A nanobody against an Smr domain-containing protein

The binder covers a surface of an Smr domain-containing protein from the Terrabacteria group, where an exposed strand edge runs beside a helix bearing hydrophobic and acidic side chains. Nothing here has been measured: all structures and outcomes are computed.

Target sequence: MHNLNLMGSNHLPSIDLHGMDRDTARILSKEFLEDQYSLGKRAVVIIHGKGKRVLKQEIHEMLKREKIVQDFFIDFFNDGATIVELIEKTKN

Starting nanobody: QVQLVESGGGLVQVGGSLRLSCVVSGSISGPSPIGWYRQAPGKRREMVADIYRTGVKAYAGSVKGRFTISRDNAKKTSYLQMNNVKPEDTGVYYCRLRDSTIYWGQGTQVTVSS

Structure prediction before any mutation:
Amino acid sequence: MHNLNLMGSNHLPSIDLHGMDRDTARILSKEFLEDQYSLGKRAVVIIHGKGKRVLKQEIHEMLKREKIVQDFFIDFFNDGATIVELIEKTKN
Amino acid sequence: QVQLVESGGGLVQVGGSLRLSCVVSGSISGPSPIGWYRQAPGKRREMVADIYRTGVKAYAGSVKGRFTISRDNAKKTSYLQMNNVKPEDTGVYYCRLRDSTIYWGQGTQVTVSS
């Protein structure tokens, strides 16, 4: 159980994708992650809803492939949301 | 040439409300993502709210439930309704448009007084 999960996610930036189709949710999730990463954020929330396992699964499969994603897990306090940890932005 | 003109900033009492507007002028390729970002003194610029092309919205955790972003595509205008404002909402609020490139407005000052 991650410390972020025990603390809740209310303070994190979030995108609400419930009710979206799989392709739209995947594309917008990726755009949101990249945008927040560029702003130096280390954690964000993706809201996919409670009843749409297909949407959650699509988003989780995308998260496994994203190089800027360090880890992700279902929000302990809201199983319709996934908390995503981003790697630290590199300074070159 | 695309230009963003913000309005509606100013002084507001704690617990009060304020509405910001961002008018987009020039040629854009449809309803591009548009959002509001803010920077307080000594802090990094952060997302407040954003609207994606499909109407999907993103919010900062600190404003969720208090602020609402909306848009009127016919008027090429985005609105940020700020309700129940807190001292930590003080800062310069910038409109951002993501078209072929990223456009920023000049910013509008919002100051929350107790």
């Amino acid at each position: 159980m991650h410390n972020l999960n025990l603390m809740g996610s209310n303070h994190l930036p979030s995108i609400d994708l419930h009710g979206m189709d799989r392709d739209t949710a995947r594309i917008l999730s990726k755009e949101f992650l990249e945008d927040q990463y560029s702003l130096g954020k280390r954690a964000v929330v993706i809201i996919h809803g409670k009843g749409k396992r297909v949407l959650k699964q699509e988003i989780h499969e995308m998260l496994k492939r994203e190089k800027i994603v360090q880890d992700f897990f279902i929000d302990f306090f809201n199983d319709g949301a996934t908390i995503v940890e981003l790697i630290e932005k590199t300074k070159n | 040439q695309v230009q963003l003109v913000e309005s509606g900033g100013g002084l507001v009492q704690v617990g009060g409300s304020l509405r910001l507007s961002c008018v987009v002028s020039g040629s854009i390729s449809g309803p591009s993502p548009i959002g509001w970002y803010r920077q307080a003194p000594g802090k990094r610029r952060e997302m407040v709210a954003d609207i994606y092309r499909t109407g999907v919205k993103a919010y900062a955790g600190s404003v969720k439930g208090r602020f609402t972003i909306s848009r009127d595509n016919a008027k090429k205008t985005s609105y940020l309704q700020m309700n129940n404002v807190k001292p930590e909402d003080t800062g310069v609020y910038y409109c951002r448009l993501r078209d072929s490139t990223i456009y920023w407005g000049q910013g509008t000052q919002v100051t929350v007084s107790s």

Numbering is sequential along each chain, not by an antibody scheme. Target residues are always marked as such; all others are the binder's.

At the start, the backbones of K57, Y59 and G61 hydrogen-bond to those of target D16, S14 and L12, respectively. Y52, V56 and A58 in CDR2 share a patch formed by target I15, L17, M20, L28 and F32, and R96 in CDR3 pairs with target D35.

I28 in CDR1 has no lasting contact with the target. In what direction, if any, would I28T move predicted binding? Upward, and the mutant becomes the running best. Threonine makes no steady contact either, so the contacts leave the gain unexplained.

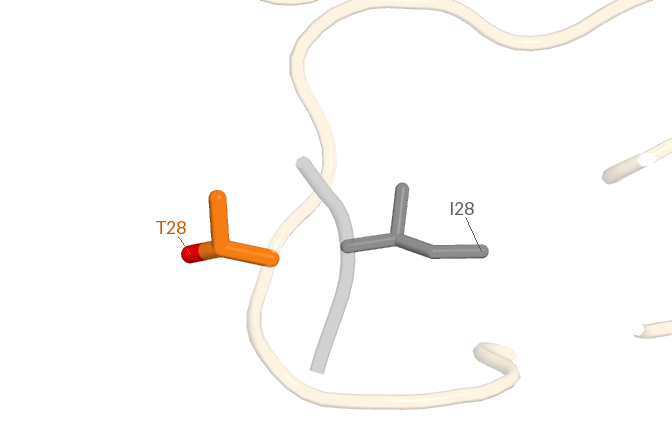
I28T, with the old side chain gray and the new one orange; target residues, blue in close-ups, are too distant to appear here. Throughout, dashed lines are the polar contacts of just the one model drawn; the text follows the consensus of the predictions, so the two can differ.

G30, also in CDR1, does not engage the target. Is G30D a predicted gain, a loss or neutral for binding? A gain, carried forward with I28T. D30 finds no steady partner, while Y52 loses its packing against target E31 and F32 and its hydrogen bond to target D35. These changes do not account for the improvement.

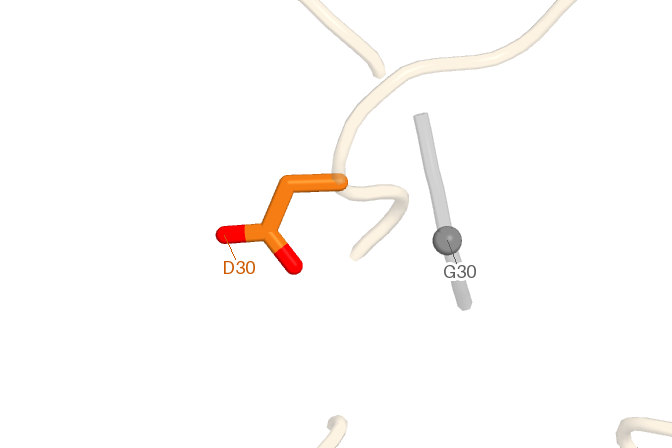
G30D, with the old binder laid onto the new pose and no target residue near enough to draw.

R98 in CDR3 forms a salt bridge with target D35. Would R98K be preferred over the running best? No; neither is predicted to bind better, so arginine stays. Lysine keeps the bridge, suggesting that either positive side chain serves. Elsewhere, E46 loses a salt bridge to target K41, and M47 loses contact with target Q36.

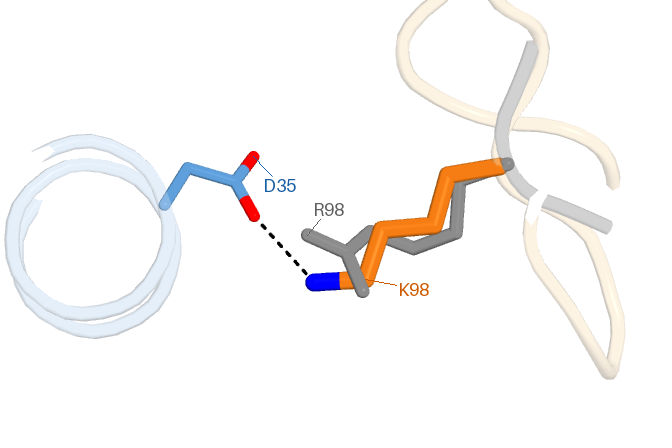
R98K beside target D35.

S32 in CDR1 makes no steady target contact. Would S32K help or hurt the modelled interaction? Hurt. Lysine has no steady contact either, although Y52 regains target F32 and D35, and R53 pairs with target E31. The contacts do not explain the loss, and more of them need not mean a better design.

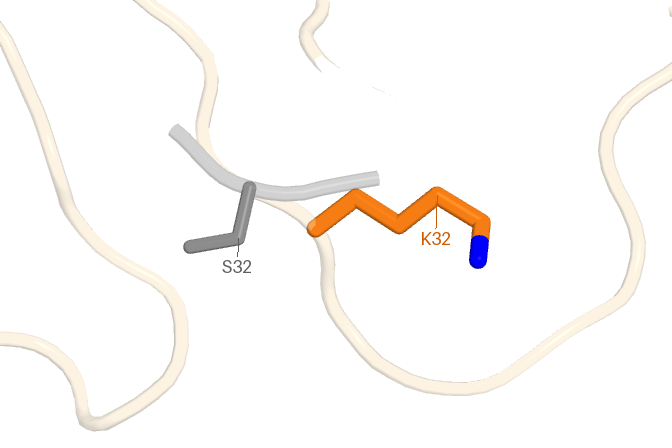
S32K, with no target residue near enough to draw.

T54 grazes target T24 and L28, V56 rests on target I15, L17, M20 and L28, and R96 and R98 pair with target D35. What is the expected affinity change for T54V/V56I/R96F/R98K? A large decrease, with no reliable placement on the target. Losing the charge at 96 or crowding the patch at 56 could be responsible, but the mutant does not separate them.

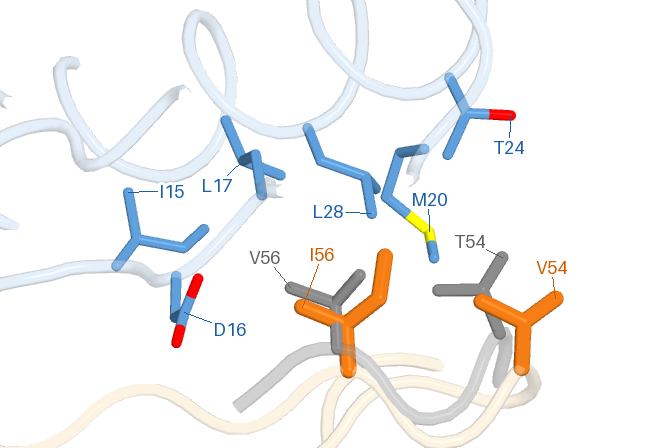
V56I and T54V laid onto the earlier pose, near target I15, D16, L17, M20, T24 and L28.

T54 lightly touches target T24 and L28, R98 pairs with target D35, and G55 in CDR2 and T101 in CDR3 have no steady partners. For predicted binding, is T54G/G55N/R98K/T101G an upgrade or a downgrade? An upgrade, and all four substitutions join the running best. K98 bridges both target E31 and D35, while G54, N55 and G101 make no lasting contact. Y52 again lies against target E31 and F32 and hydrogen-bonds to target D35. The glycines may let the loops settle against the helix, but no single substitution can take the credit.

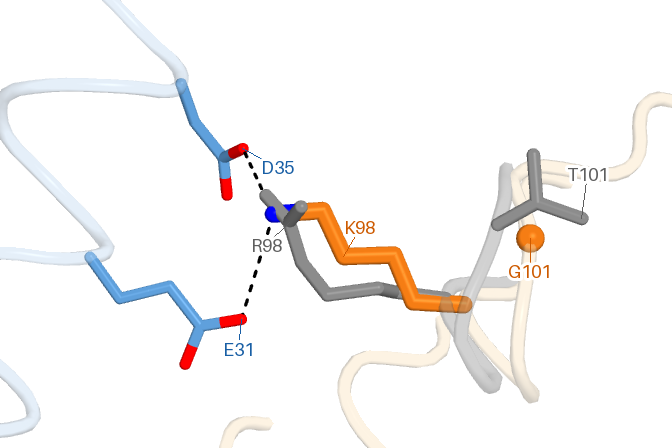
R98K and T101G, with target E31 and D35.

Y59 in CDR2 shares a backbone hydrogen bond with target S14. Which way, if any, would Y59R move predicted binding? Sharply downward, and the binder's position becomes uncertain. Arginine has the same backbone groups, so the tyrosine side chain may help hold this strand in shape.

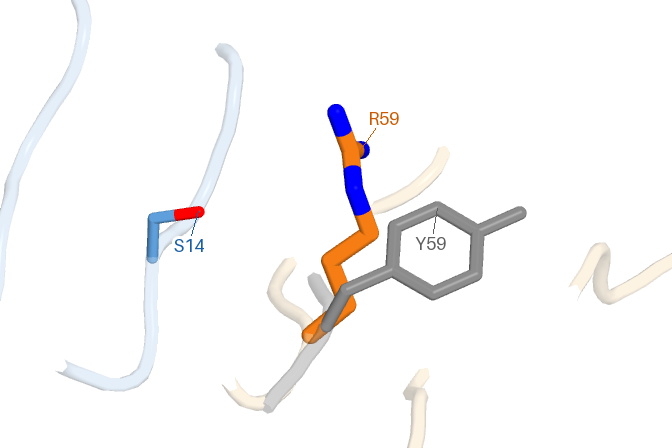
Y59R laid onto the earlier pose, beside target S14.

Y52, V56 and A58 cover the hydrophobic patch around target I15, and K57 bonds to the backbone of target D16. Is Y52H/V56K/K57H/A58S a predicted gain, a loss or neutral? A large loss, leaving no dependable model of the complex. Polar or charged groups probably suit this patch poorly, since burial strips away their water, though the blame cannot be divided.

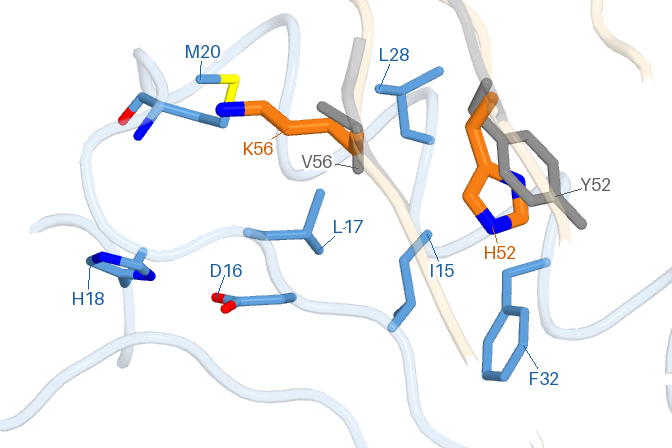
Y52H and V56K laid onto the earlier pose, with target I15, D16, L17, H18, M20, L28 and F32.

Y52 touches target I15, L28, E31 and F32 and hydrogen-bonds to target D35. Would Y52W be preferred for engaging the target? No, the running best is predicted to bind better. Tryptophan retains only target L28 and F32, and K98 loses its bridge to target E31. The larger ring lacks a hydroxyl and probably fits this boundary between hydrophobic and acidic surface less well.

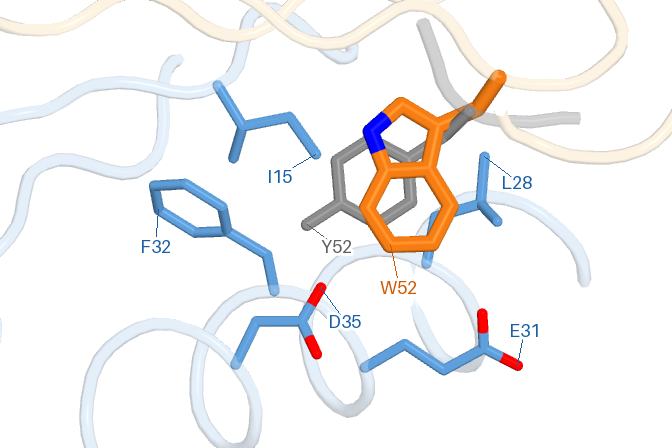
Y52W among target I15, L28, E31, F32 and D35.

K57 and Y59 pair with the target strand, A58 sits against target I15 and F32, and K98 bridges target E31 and D35. Would K57R/A58I/Y59H/K98R help or hurt predicted binding? Hurt, and badly; no convincing bound arrangement emerges. Bulk at 58 and the loss of tyrosine at 59 are both plausible causes.

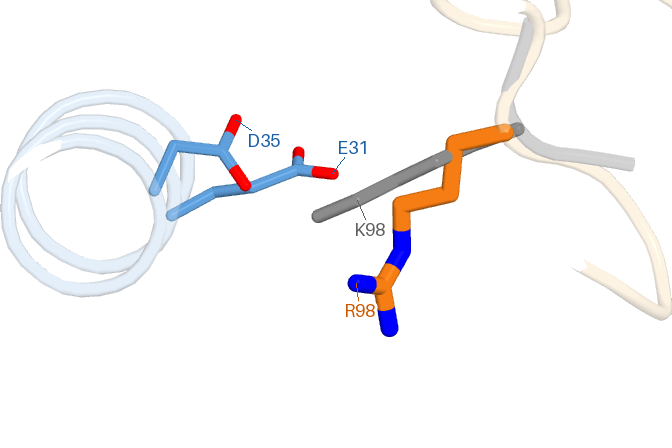
K98R laid onto the earlier pose, near target E31 and D35.

R53 in CDR2 brushes target I27 and L28, K57 and Y59 bond to target D16 and S14, and K98 pairs with target E31 and D35. What affinity change is expected for R53V/K57R/Y59H/K98R? A large decrease. Yet both backbone bonds and both salt bridges survive, and V53 still grazes target L28, so the contacts offer little explanation.

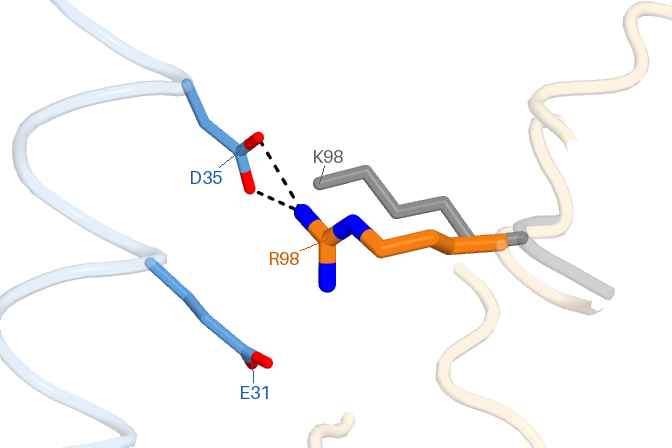
K98R with target E31 and D35.

Y52 spans the hydrophobic patch and reaches target D35. Is Y52I an upgrade or a downgrade for modelled binding? A steep downgrade, with no trustworthy pose. Hydrophobicity alone seems insufficient: like tryptophan, isoleucine lacks tyrosine's particular shape and its hydroxyl.

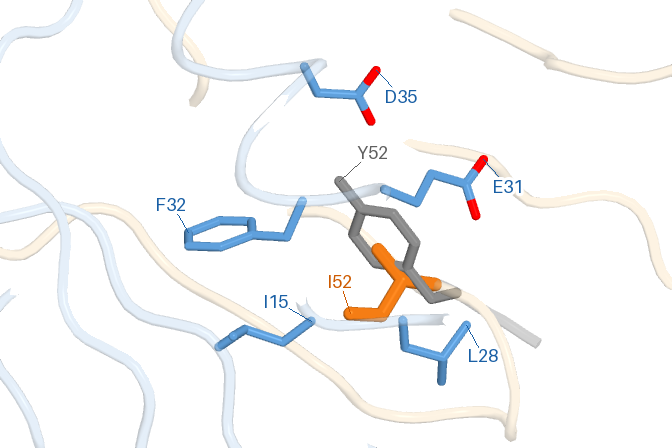
Y52I laid onto the earlier pose, among target I15, L28, E31, F32 and D35.

K98 pairs with target E31 and D35, a helical turn apart. In what direction, if any, would K98Y move predicted binding? Far downward, and the binder cannot be placed with confidence. Since arginine and lysine perform alike here, the missing positive charge is the likely cause.

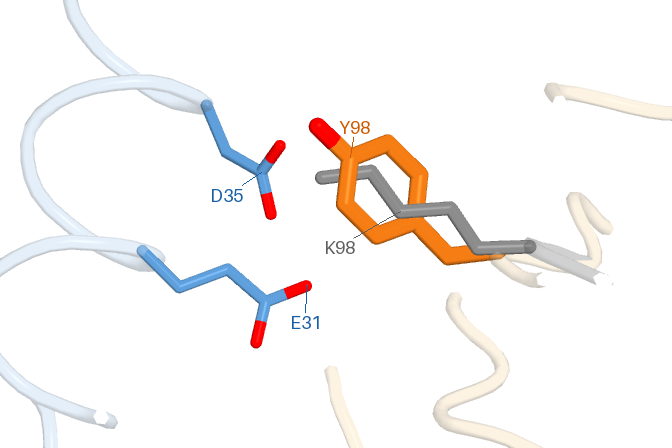
K98Y laid onto the earlier pose, beside target E31 and D35.

Y59 meets target S14 backbone to backbone. Is Y59T a gain, a loss or neutral for computed binding? A heavy loss, with the pose left in doubt. Threonine generally favors strands, so that tendency apparently cannot replace whatever tyrosine supplies.

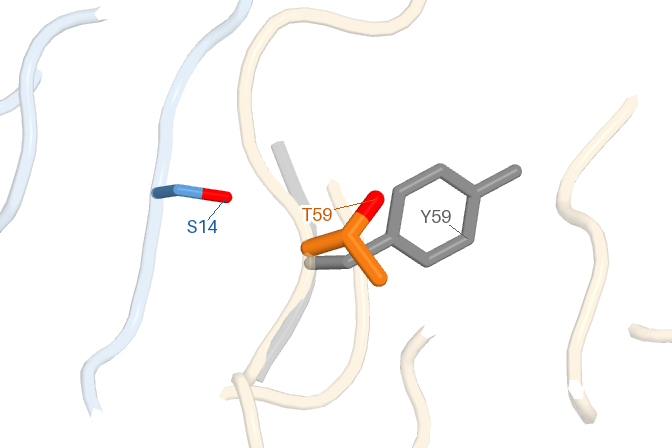
Y59T laid onto the earlier pose, next to target S14.

R96 forms a salt bridge with target D35. Would R96Y be preferred over the running best? No, it is predicted to bind far worse. Tyrosine makes no steady contact, M47 leaves target F32, and both Y52 and K98 lose target E31. The charge pair probably helps position the wider interface.

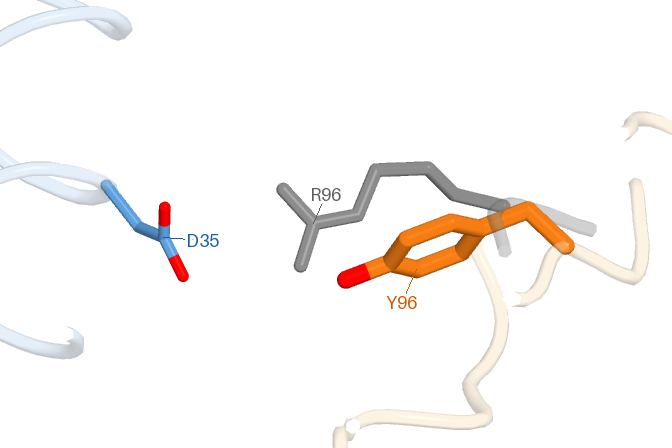
R96Y near target D35.

S29 and I34 in CDR1 and G54 in CDR2 have no steady target contacts, while R53 skims target I27 and L28. Would S29F/I34V/R53P/G54F help or hurt the predicted interaction? Neither, really, so the running best stands. P53 rests on target L28 and F54 on target T24, while F29 and V34 remain unengaged. M47 adds packing against target P13, and K98 against target D35. This rim seems tolerant, although the extra contacts bring no net benefit.

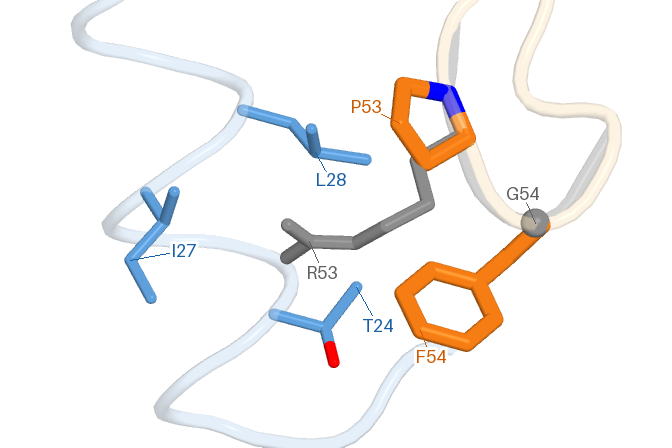
R53P and G54F with target T24, I27 and L28.

Y59 holds target S14 through its main chain. What is the expected affinity change for Y59G? A large decrease, with no well-defined complex. Glycine may loosen the strand, but arginine and threonine also fare badly, which points to a supporting role for tyrosine that its target contact does not reveal.

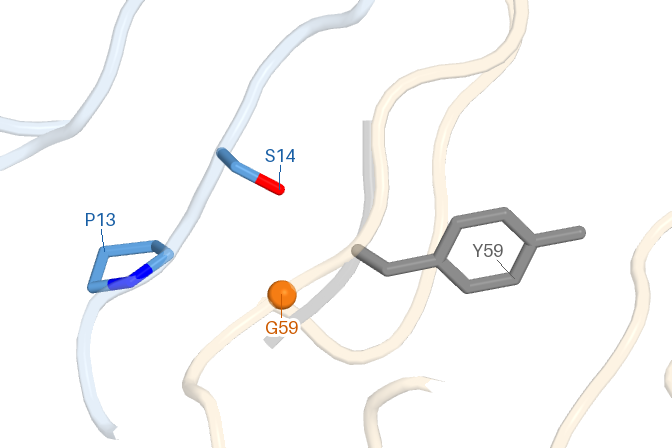
Y59G laid onto the earlier pose, with target P13 and S14.

A58 tucks its methyl group against target I15 and F32. For predicted binding, is A58V an upgrade or a downgrade? A major downgrade. Valine keeps both contacts, but K57 loses its backbone bond to target D16, V56 loses target L17, and M47 loses target F32. The extra bulk probably wedges the surfaces apart.

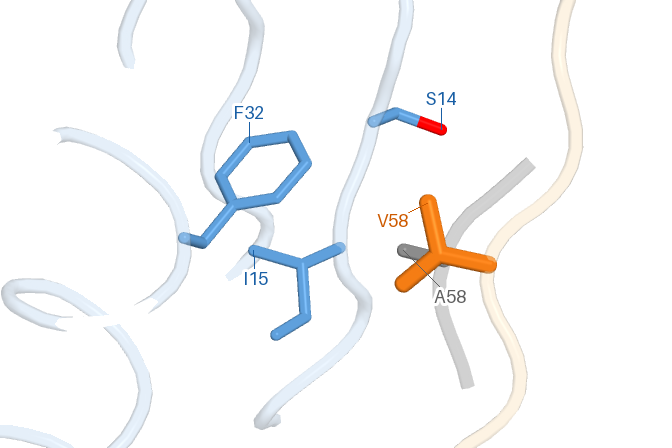
A58V beside target S14, I15 and F32.

R96 offers its positive charge to target D35. Which way, if any, would R96L move modelled binding? Steeply downward. Leucine finds no steady partner, M47 and Y52 lose target F32, and G61 loses its backbone bond to target L12. As with tyrosine here, removing the salt bridge appears to unsettle contacts well beyond it.

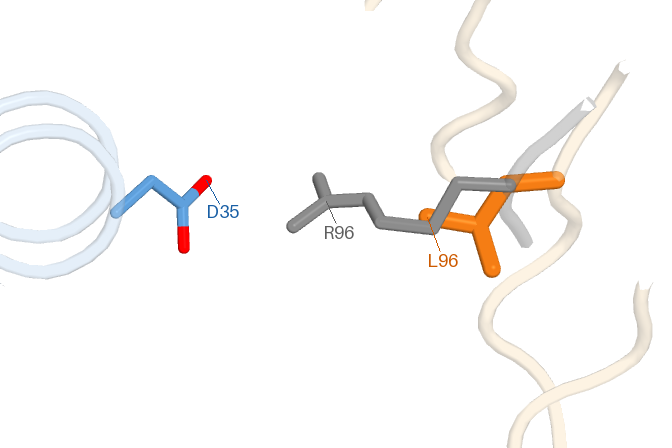
R96L near target D35.

The best design overall carries I28T/G30D/T54G/G55N/R98K/T101G. It is predicted to bind far better than the start, and its interface is modelled with confidence.

Final sequence: QVQLVESGGGLVQVGGSLRLSCVVSGSTSDPSPIGWYRQAPGKRREMVADIYRGNVKAYAGSVKGRFTISRDNAKKTSYLQMNNVKPEDTGVYYCRLKDSGIYWGQGTQVTVSS

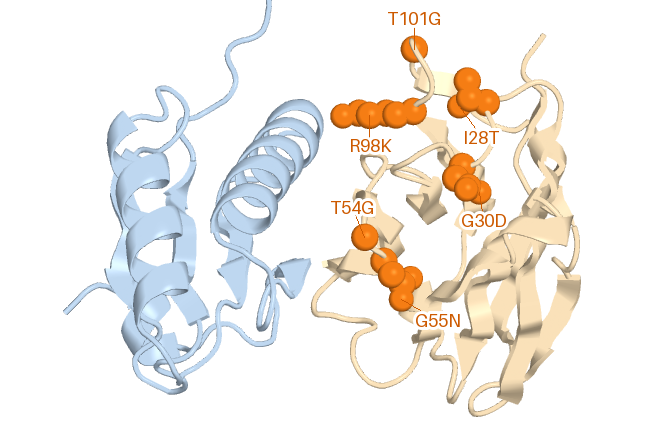
The final complex, with the target pale blue, the binder pale orange and the side chains that differ from the start as orange spheres.

The predictions favor a binder that pairs its backbone at 57, 59 and 61 with target D16, S14 and L12 and fits the adjoining hydrophobic patch closely. That means tyrosine at 52, a small alanine at 58 and tyrosine at 59. Hydrophobic V56 belongs to this core too, though it is never varied alone, and framework Y37 and M47 cover target L39 and F32. Positive side chains at 96 and 98 meet target D35, with K98 also reaching target E31.

Away from direct contact, the predictions favor T28 and D30 and disfavor lysine at 32, for unclear reasons, while G54, N55 and G101 are supported only as a set with K98. They argue against enlarging 58, replacing the tyrosine at 52 or 59, removing the charge at 96 or 98 and, less certainly, placing polar groups over the hydrophobic patch.